Nanobody design against a Bet v I/major latex protein domain

The target is a Bet v I/major latex protein domain-containing protein from Pentapetalae, a group of flowering plants. The sequence used may be a single domain of it.

Target sequence: MALAIQSTEISGDGGAGTISQINFAEGSQVKFIKNRVDELDEKNFWFKYSLIEGDGMMDKLENITYEVKLESTADGGSINKMTSTYHTKGDFVLTEEEIRAGKEKVLAMYKVGEAYLLQNPDAYA

Starting nanobody (VHH): EVQLVESGGGLVQAGESLRLSCAASGSTFFIDYTGWYRQPPGKQREGVAAIFLDGSTVYAESVKGRFAISKANAKNTVYLQMNSLRPEDTAVYYCKVLRLGRGYWGQGTQVTVSS

Predicted starting complex, target first:
Amino acid sequence: MALAIQSTEISGDGGAGTISQINFAEGSQVKFIKNRVDELDEKNFWFKYSLIEGDGMMDKLENITYEVKLESTADGGSINKMTSTYHTKGDFVLTEEEIRAGKEKVLAMYKVGEAYLLQNPDAYA
Amino acid sequence: EVQLVESGGGLVQAGESLRLSCAASGSTFFIDYTGWYRQPPGKQREGVAAIFLDGSTVYAESVKGRFAISKANAKNTVYLQMNSLRPEDTAVYYCKVLRLGRGYWGQGTQVTVSS
């Protein structure tokens, strides 16, 4: 798939209420996604953010909320434990295949984003 | 707000190794990206290696197999192990982190590799 990032935008200081938008190149199966930082709890190493808009992937979804908790490992590394909650519009019910396809699409976007960040020093200023 | 201090640069001969450190302080919880970049003399800054919150890594093709990025969370420090150094690795090396979609840069550390 020709999924490539064209540009990124951020509104806010990184705390709660911050909006981050990723715009994808022409021809991509997703035109853009928008995330919002919902809550940060520095004391407990925990935060929430939501995927609130996603052209081409939010037909049945109001949003997806992610809660991430950071834990240290014995080898000095870290792991994150992520819980996602899918909030559908109205009476929509997601099938198992729709959930799987959505997770695959999100994973593909993360992989493109990883390469984009290394290749674009000025991204997210 | 995050402050970054790079260290470990220096002058070495080709084939030798160096380990760079990027120590973060300030509001360091939830840094989800740490990347090493370098600016060779007379060239634009380029990406070298990055490590993500989940521990996944990515490398520039020119350093793959020679450099290794790792993280010590207890110290808020990310390391770049640079092995088999070549003169073309000569550059100012910069650390960049992202915290909640905001980028923060260190001041850089010079690495010079002589033949």

Residues are numbered sequentially along each chain, not by an antibody scheme. The starting site includes the target's helix bearing Glu114, Leu117 and Leu118, its tail from Pro121 to Tyr124, and strands bearing Ile10, Phe45, Phe47, Leu70 and Asn80. All structures and outcomes here come from computation, and no affinity has been measured. Each step makes one or more substitutions in the current lead, initially the starting nanobody, and is compared with it.

Step 1. Arg99Lys in CDR3 lowers predicted affinity. The binder's arginine only grazes target Glu42, yet with lysine the model cannot place the nanobody reliably. The positive charge is kept, so arginine's shape or hydrogen bonding may matter to the loop, but so faint a contact does not explain the result. Arg99 stays.

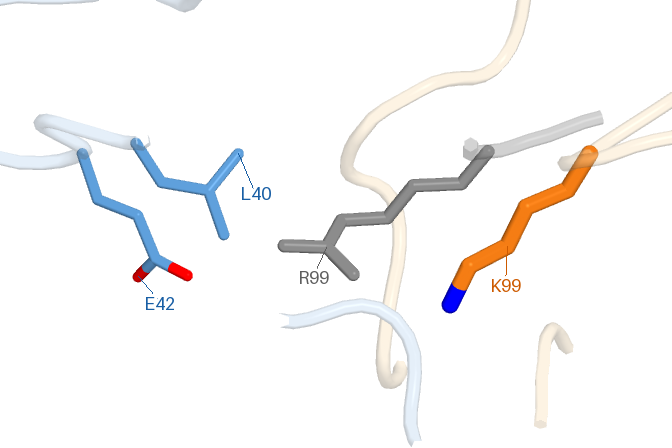
Arg99Lys near target Leu40 and Glu42, with the old side chain in gray, the new one in orange and target residues in blue. Here and below, any dashes link polar atoms that lie close in one sampled model; the text counts only contacts that most of the models share.

Step 2. Val58Ile in CDR2 leaves predicted affinity about level. Valine rests against Leu118 on the target helix, and the slightly larger isoleucine also reaches target Glu114. Binder Asp54 no longer sits close to the like charge of that glutamate. These adjustments bring no clear benefit, and the current lead keeps valine.

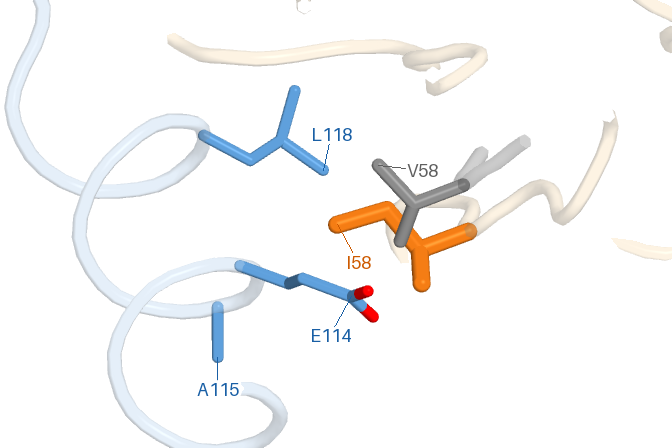
Val58Ile beside target Glu114, Ala115 and Leu118.

Step 3. Tyr59Arg in CDR2 is predicted to be tolerated. Both side chains merely brush target Leu118, which probably explains why a charged residue can replace an aromatic one here. Elsewhere, a hydrogen bond from binder Asn73 to target Ser78 disappears without evident cost. The substitution is not carried forward.

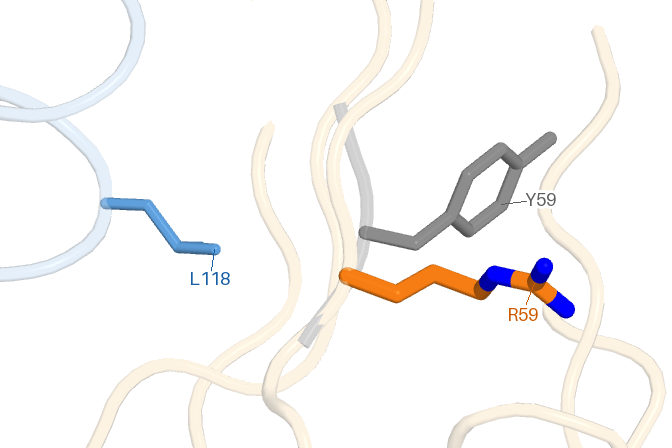
Tyr59Arg near target Leu118.

Step 4. With Leu98Phe in CDR3, the nanobody is less likely to bind, by the model. Leucine lies against target Leu117 and Tyr124, where the helix meets the tail, and the variant has no dependable binding orientation. Phenylalanine is also hydrophobic, so the difficulty may lie in fitting a ring among the neighbours it has in this design. The current lead is unchanged.

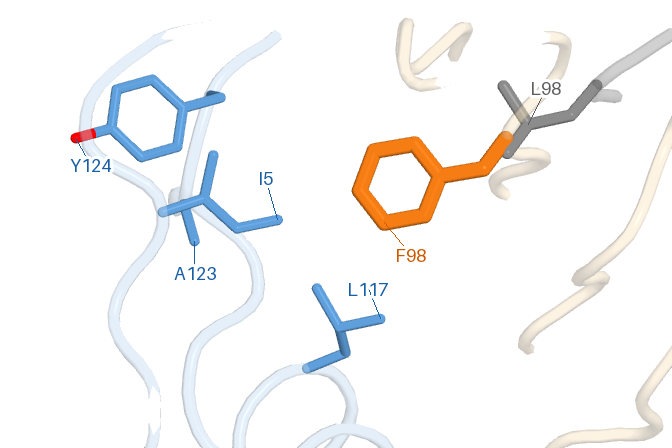
Leu98Phe with target Ile5, Leu117, Ala123 and Tyr124.

Step 5. Lys96Leu, at the base of CDR3, is predicted to be severely damaging. The binder's lysine donates hydrogen bonds to the backbone of target Pro121 and Ala123. Leucine's side chain cannot do this, and no convincing complex emerges. The lysine probably anchors the target's tail in this pose, and it is retained.

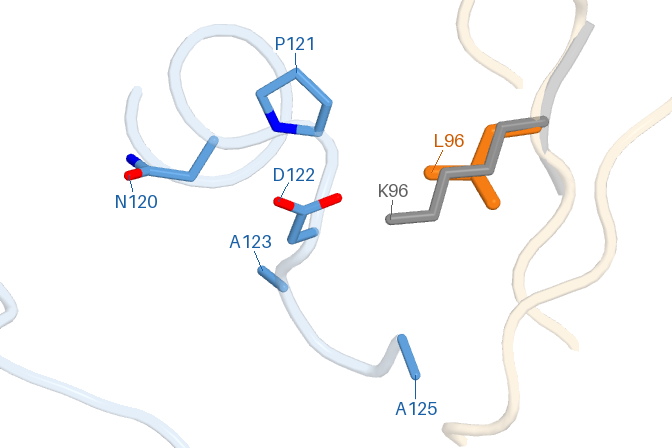
Lys96Leu, with the variant laid onto the earlier design's pose, beside target Asn120, Pro121, Asp122, Ala123 and Ala125.

Step 6. Predicted affinity rises with Gly101Tyr in CDR3. Glycine, which has no side chain, makes only glancing contact with target Ile10 and Tyr124. Tyrosine packs against both and extends to target Ser20 and Val37, suggesting that its ring fills a largely hydrophobic space left vacant before. Binder Val58 also gains contact with target Glu114, while binder Asn73 loses its hydrogen bond to target Ser78. This variant becomes the current lead.

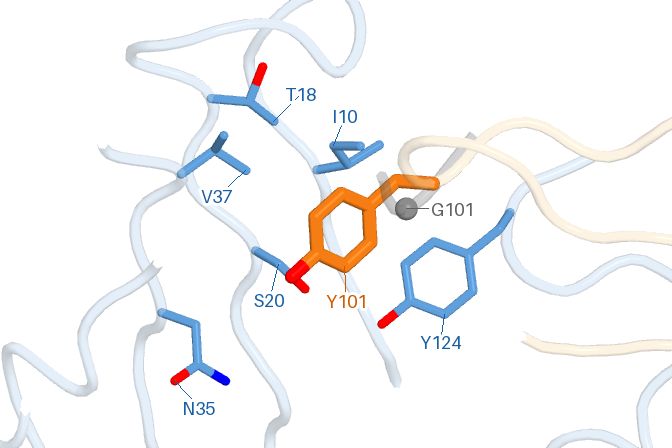
Gly101Tyr among target Ile10, Thr18, Ser20, Asn35, Val37 and Tyr124.

Step 7. Tyr33Met in CDR1 is predicted to be advantageous. Old and new side chains both lean on Leu117 of the target helix, so the contacts alone do not account for the gain. A slender, flexible methionine may settle against the leucine more easily than a rigid ring does. Met33 joins the current lead.

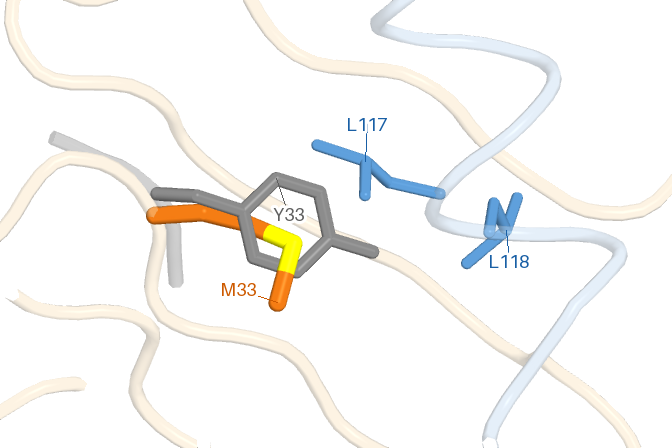
Tyr33Met beside target Leu117 and Leu118.

Step 8. Leu98Pro in CDR3 makes predicted affinity fall sharply. The binder's leucine packs against target Leu117 and Tyr124, whereas the proline variant cannot be positioned with any certainty. Proline has less reach, restricts the backbone and lacks an amide hydrogen, so it could disturb both the contact and the shape of CDR3. The substitution is dropped.

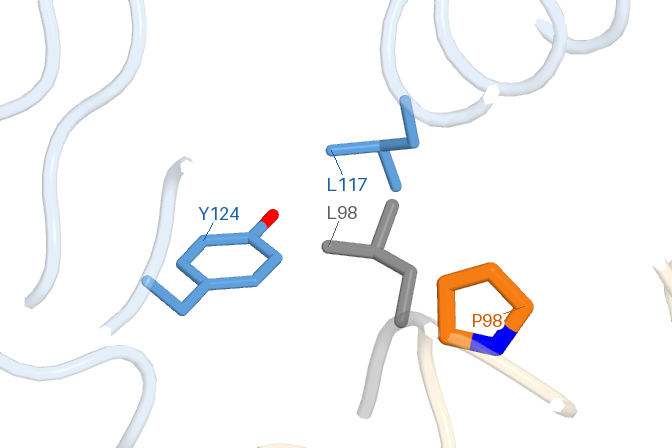
Leu98Pro next to target Leu117 and Tyr124.

Step 9. Phe52Tyr and Leu53Pro, made together in CDR2, leave the nanobody far less likely to bind, by the model. In the current lead, Phe52 lies against target Glu114 and Leu53 has no consistent partner on the target. The variant yields no trustworthy pose. The added hydroxyl might fit poorly, or proline might distort the loop, but their effects cannot be separated. Neither is kept.

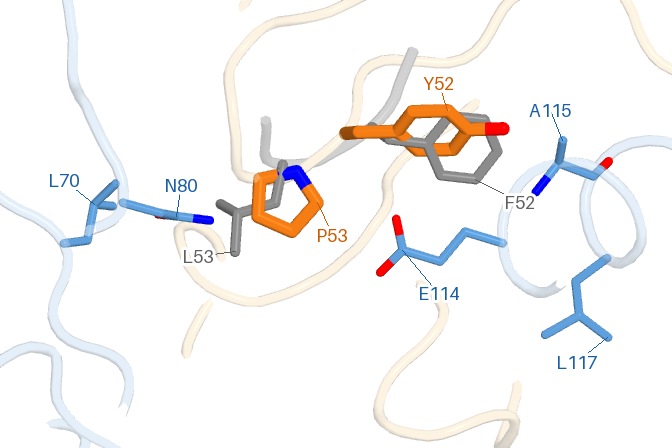
Phe52Tyr and Leu53Pro with target Leu70, Asn80, Glu114, Ala115 and Leu117.

Step 10. Val58Ile, now in a lead carrying Met33 and Tyr101, is predicted to be neutral. As in step 2, isoleucine keeps the contact with target Leu118 and adds one with target Glu114. Either branched hydrophobic side chain seems adequate at this edge of the helix, and valine remains.

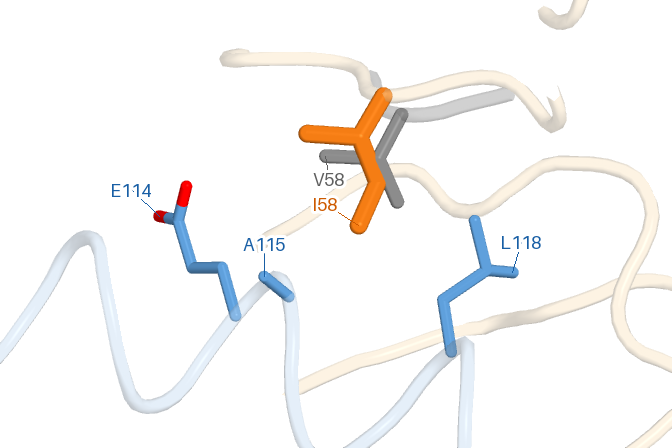
Val58Ile in the updated lead, beside target Glu114, Ala115 and Leu118.

Step 11. Asp54Phe in CDR2 raises predicted affinity. The binder's aspartate sits near target Glu114, an unfavourable pairing of negative charges. Phenylalanine removes that pairing and packs against Val68, Asn80 and Met82 on the target's strands, and the backbone of binder Leu53 gains a hydrogen bond to Asn80. Relief of repulsion and new hydrophobic packing could both contribute. The current lead takes on Phe54.

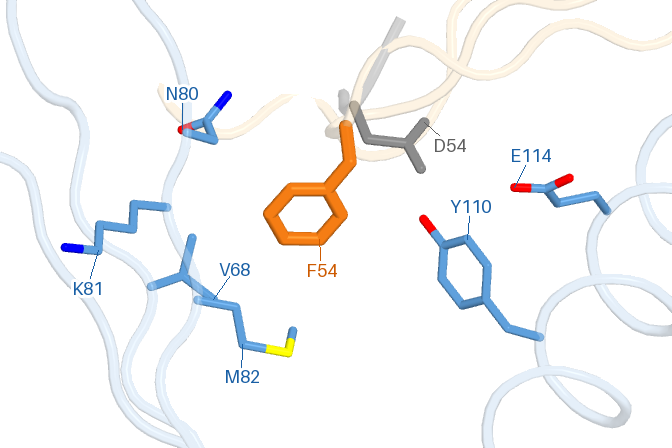
Asp54Phe among target Val68, Asn80, Lys81, Met82, Tyr110 and Glu114.

Step 12. Phe30Leu in CDR1 makes little difference to predicted affinity. In the current lead, the phenylalanine spreads across target Phe45, Trp46, Phe47, Val68 and Leu70, while leucine holds only Phe47. Meanwhile, binder Leu53 picks up target Phe47 and binder Asn73 regains its hydrogen bond to target Ser78, which may offset the loss. Phe30 stays.

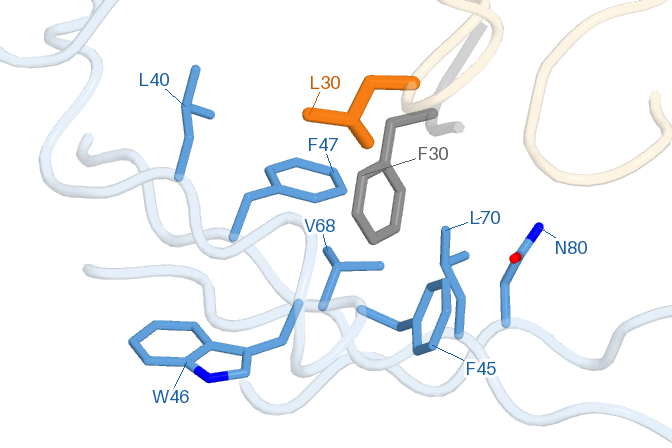
Phe30Leu with target Leu40, Phe45, Trp46, Phe47, Val68, Leu70 and Asn80.

Step 13. Leu100Ala in CDR3 is tolerated, according to the prediction. Leucine touches target Gly14 and Leu40, and alanine retains only Gly14. Contacts also shuffle in CDR1, where binder Phe29 gains target Glu42, Trp46 and Phe47 as binder Phe30 gives up Phe45 and Trp46. A large side chain appears dispensable at position 100, but shortening it offers no advantage and it is left as leucine.

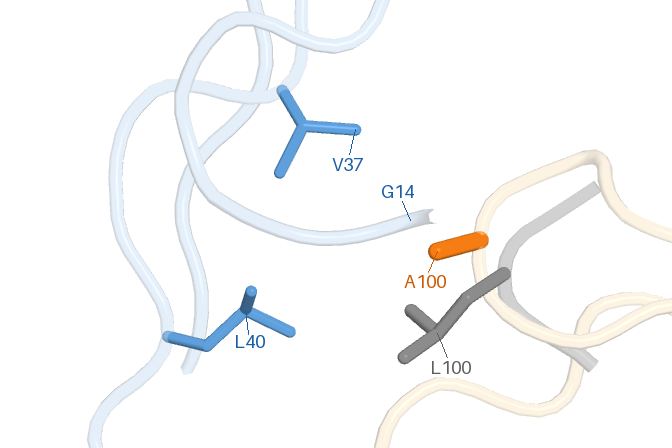
Leu100Ala near target Gly14, Val37 and Leu40.

Step 14. Predicted affinity falls with Met33Phe in CDR1. Both side chains contact target Leu117. Nearby, binder Phe29 and Phe30 come to touch target Glu42, and Phe30 loses target Phe45 and Trp46. Methionine has now outperformed both tyrosine and phenylalanine, which suggests that the drawback is the bulky ring and not just tyrosine's hydroxyl. Met33 is retained.

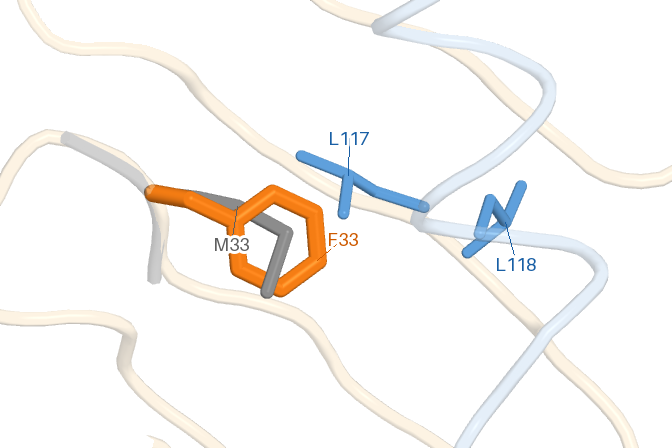
Met33Phe beside target Leu117 and Leu118.

Step 15. Phe54Ala in CDR2 is predicted to be damaging. Alanine gives up the ring's packing against target Val68, Asn80 and Met82 and scarcely reaches Asn80, while binder Phe30 gains contact with target Glu42. Because alanine is also uncharged, the result implies that Phe54 does more than remove the repulsion seen with aspartate: covering the strand surface probably matters in itself. The current lead keeps Phe54.

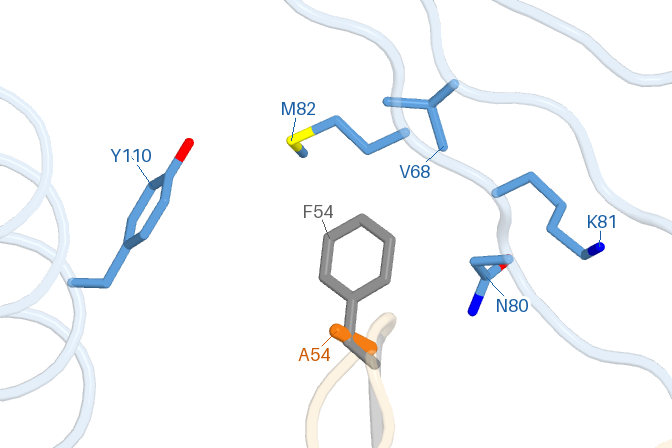
Phe54Ala with target Val68, Asn80, Lys81, Met82 and Tyr110.

Step 16. The model makes the nanobody less likely to bind with Phe52Met in CDR2. Either side chain rests on target Glu114, so the contacts offer no clear explanation. A flat, rigid ring may cover this part of the helix or support CDR2 better than a flexible chain. Phe52 stays.

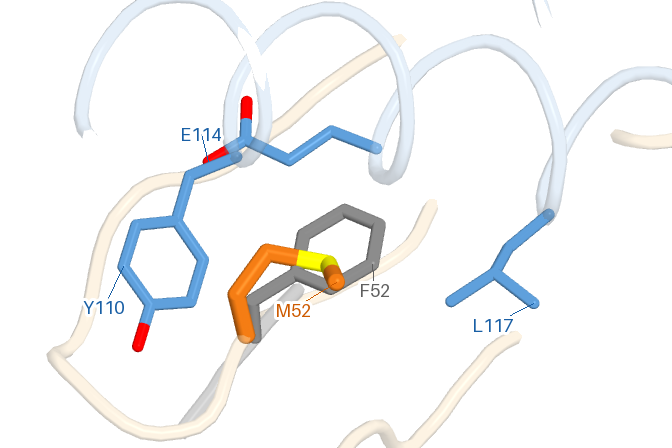
Phe52Met near target Tyr110, Glu114 and Leu117.

Step 17. Phe29Leu in CDR1 and Leu98Phe in CDR3 together raise predicted affinity. The nanobody shifts on the target. Binder Phe29 contacts target Phe45 and Leu70, whereas Leu29 adds Leu40, Asp41, Glu42 and Phe47 to these. Binder Phe98 keeps target Leu117 but lacks the leucine's contact with Tyr124. Binder Phe30 moves from target Phe45 and Trp46 to Val37 and Tyr49, binder Phe52 gains target Leu118, and binder Tyr37 loses its hydrogen bond to the backbone of target Leu117. Leu98Phe alone is unfavourable in the starting design (step 4), so its effect may depend on the new pose or on the substitutions made since. Neither member of the pair can be credited separately, and both are carried forward.

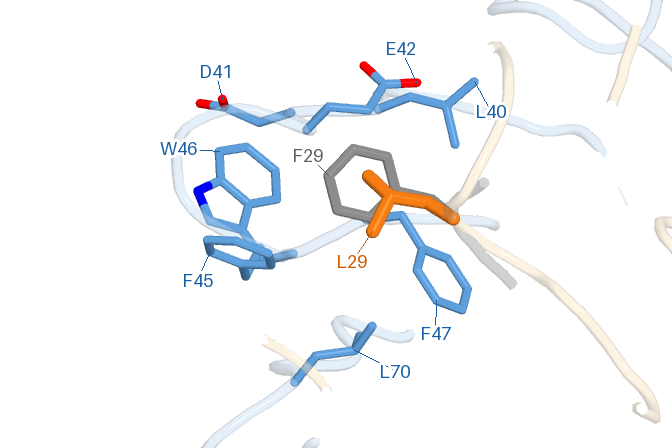
Phe29Leu, with the old binder laid onto the new pose, among target Leu40, Asp41, Glu42, Phe45, Trp46, Phe47 and Leu70.

The design from step 17 is the best overall, with a confidently modelled interface and predicted binding far better than at the start. It carries Phe29Leu, Tyr33Met, Asp54Phe, Leu98Phe and Gly101Tyr.

Final nanobody: EVQLVESGGGLVQAGESLRLSCAASGSTLFIDMTGWYRQPPGKQREGVAAIFLFGSTVYAESVKGRFAISKANAKNTVYLQMNSLRPEDTAVYYCKVFRLYRGYWGQGTQVTVSS

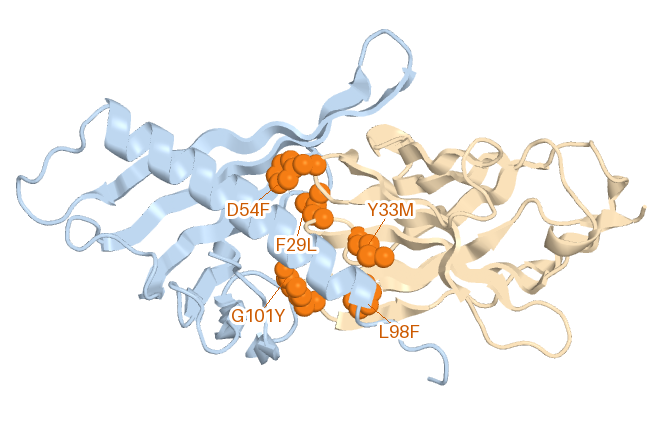
The whole final complex, with the target in pale blue, the binder in pale orange and the side chains that differ from the start as orange spheres.

Against this target, the predictions favour hydrophobic side chains fitted to both the strands and the helix. On the strands, they favour an aromatic ring at binder position 54, covering target Val68, Asn80, Met82 and nearby Tyr110, while binder Leu29 and Phe30 occupy the patch around target Phe47. On the helix, they favour flexible methionine at binder position 33 against target Leu117, and phenylalanine at position 52 against Glu114 and Leu118. In CDR3, they favour tyrosine over glycine at position 101, which in the final pose lies among target Ile5, Thr8, Ile22, Gly113, Tyr116 and Leu117. Binder position 98 suits a hydrophobic side chain against target Leu117, though phenylalanine is supported only alongside Leu29 in the later design.

The predictions argue against an acidic or very small residue at binder position 54, aromatic rings at 33, methionine at 52, proline at 98 and the Tyr52–Pro53 combination. They also favour keeping binder Lys96 and Arg99, although both are tested only in the starting design, and the hydrogen bonds from Lys96 to the target's tail are not seen in the final pose. Binder positions 30, 58, 59 and 100 accept the substitutions tried with little predicted effect.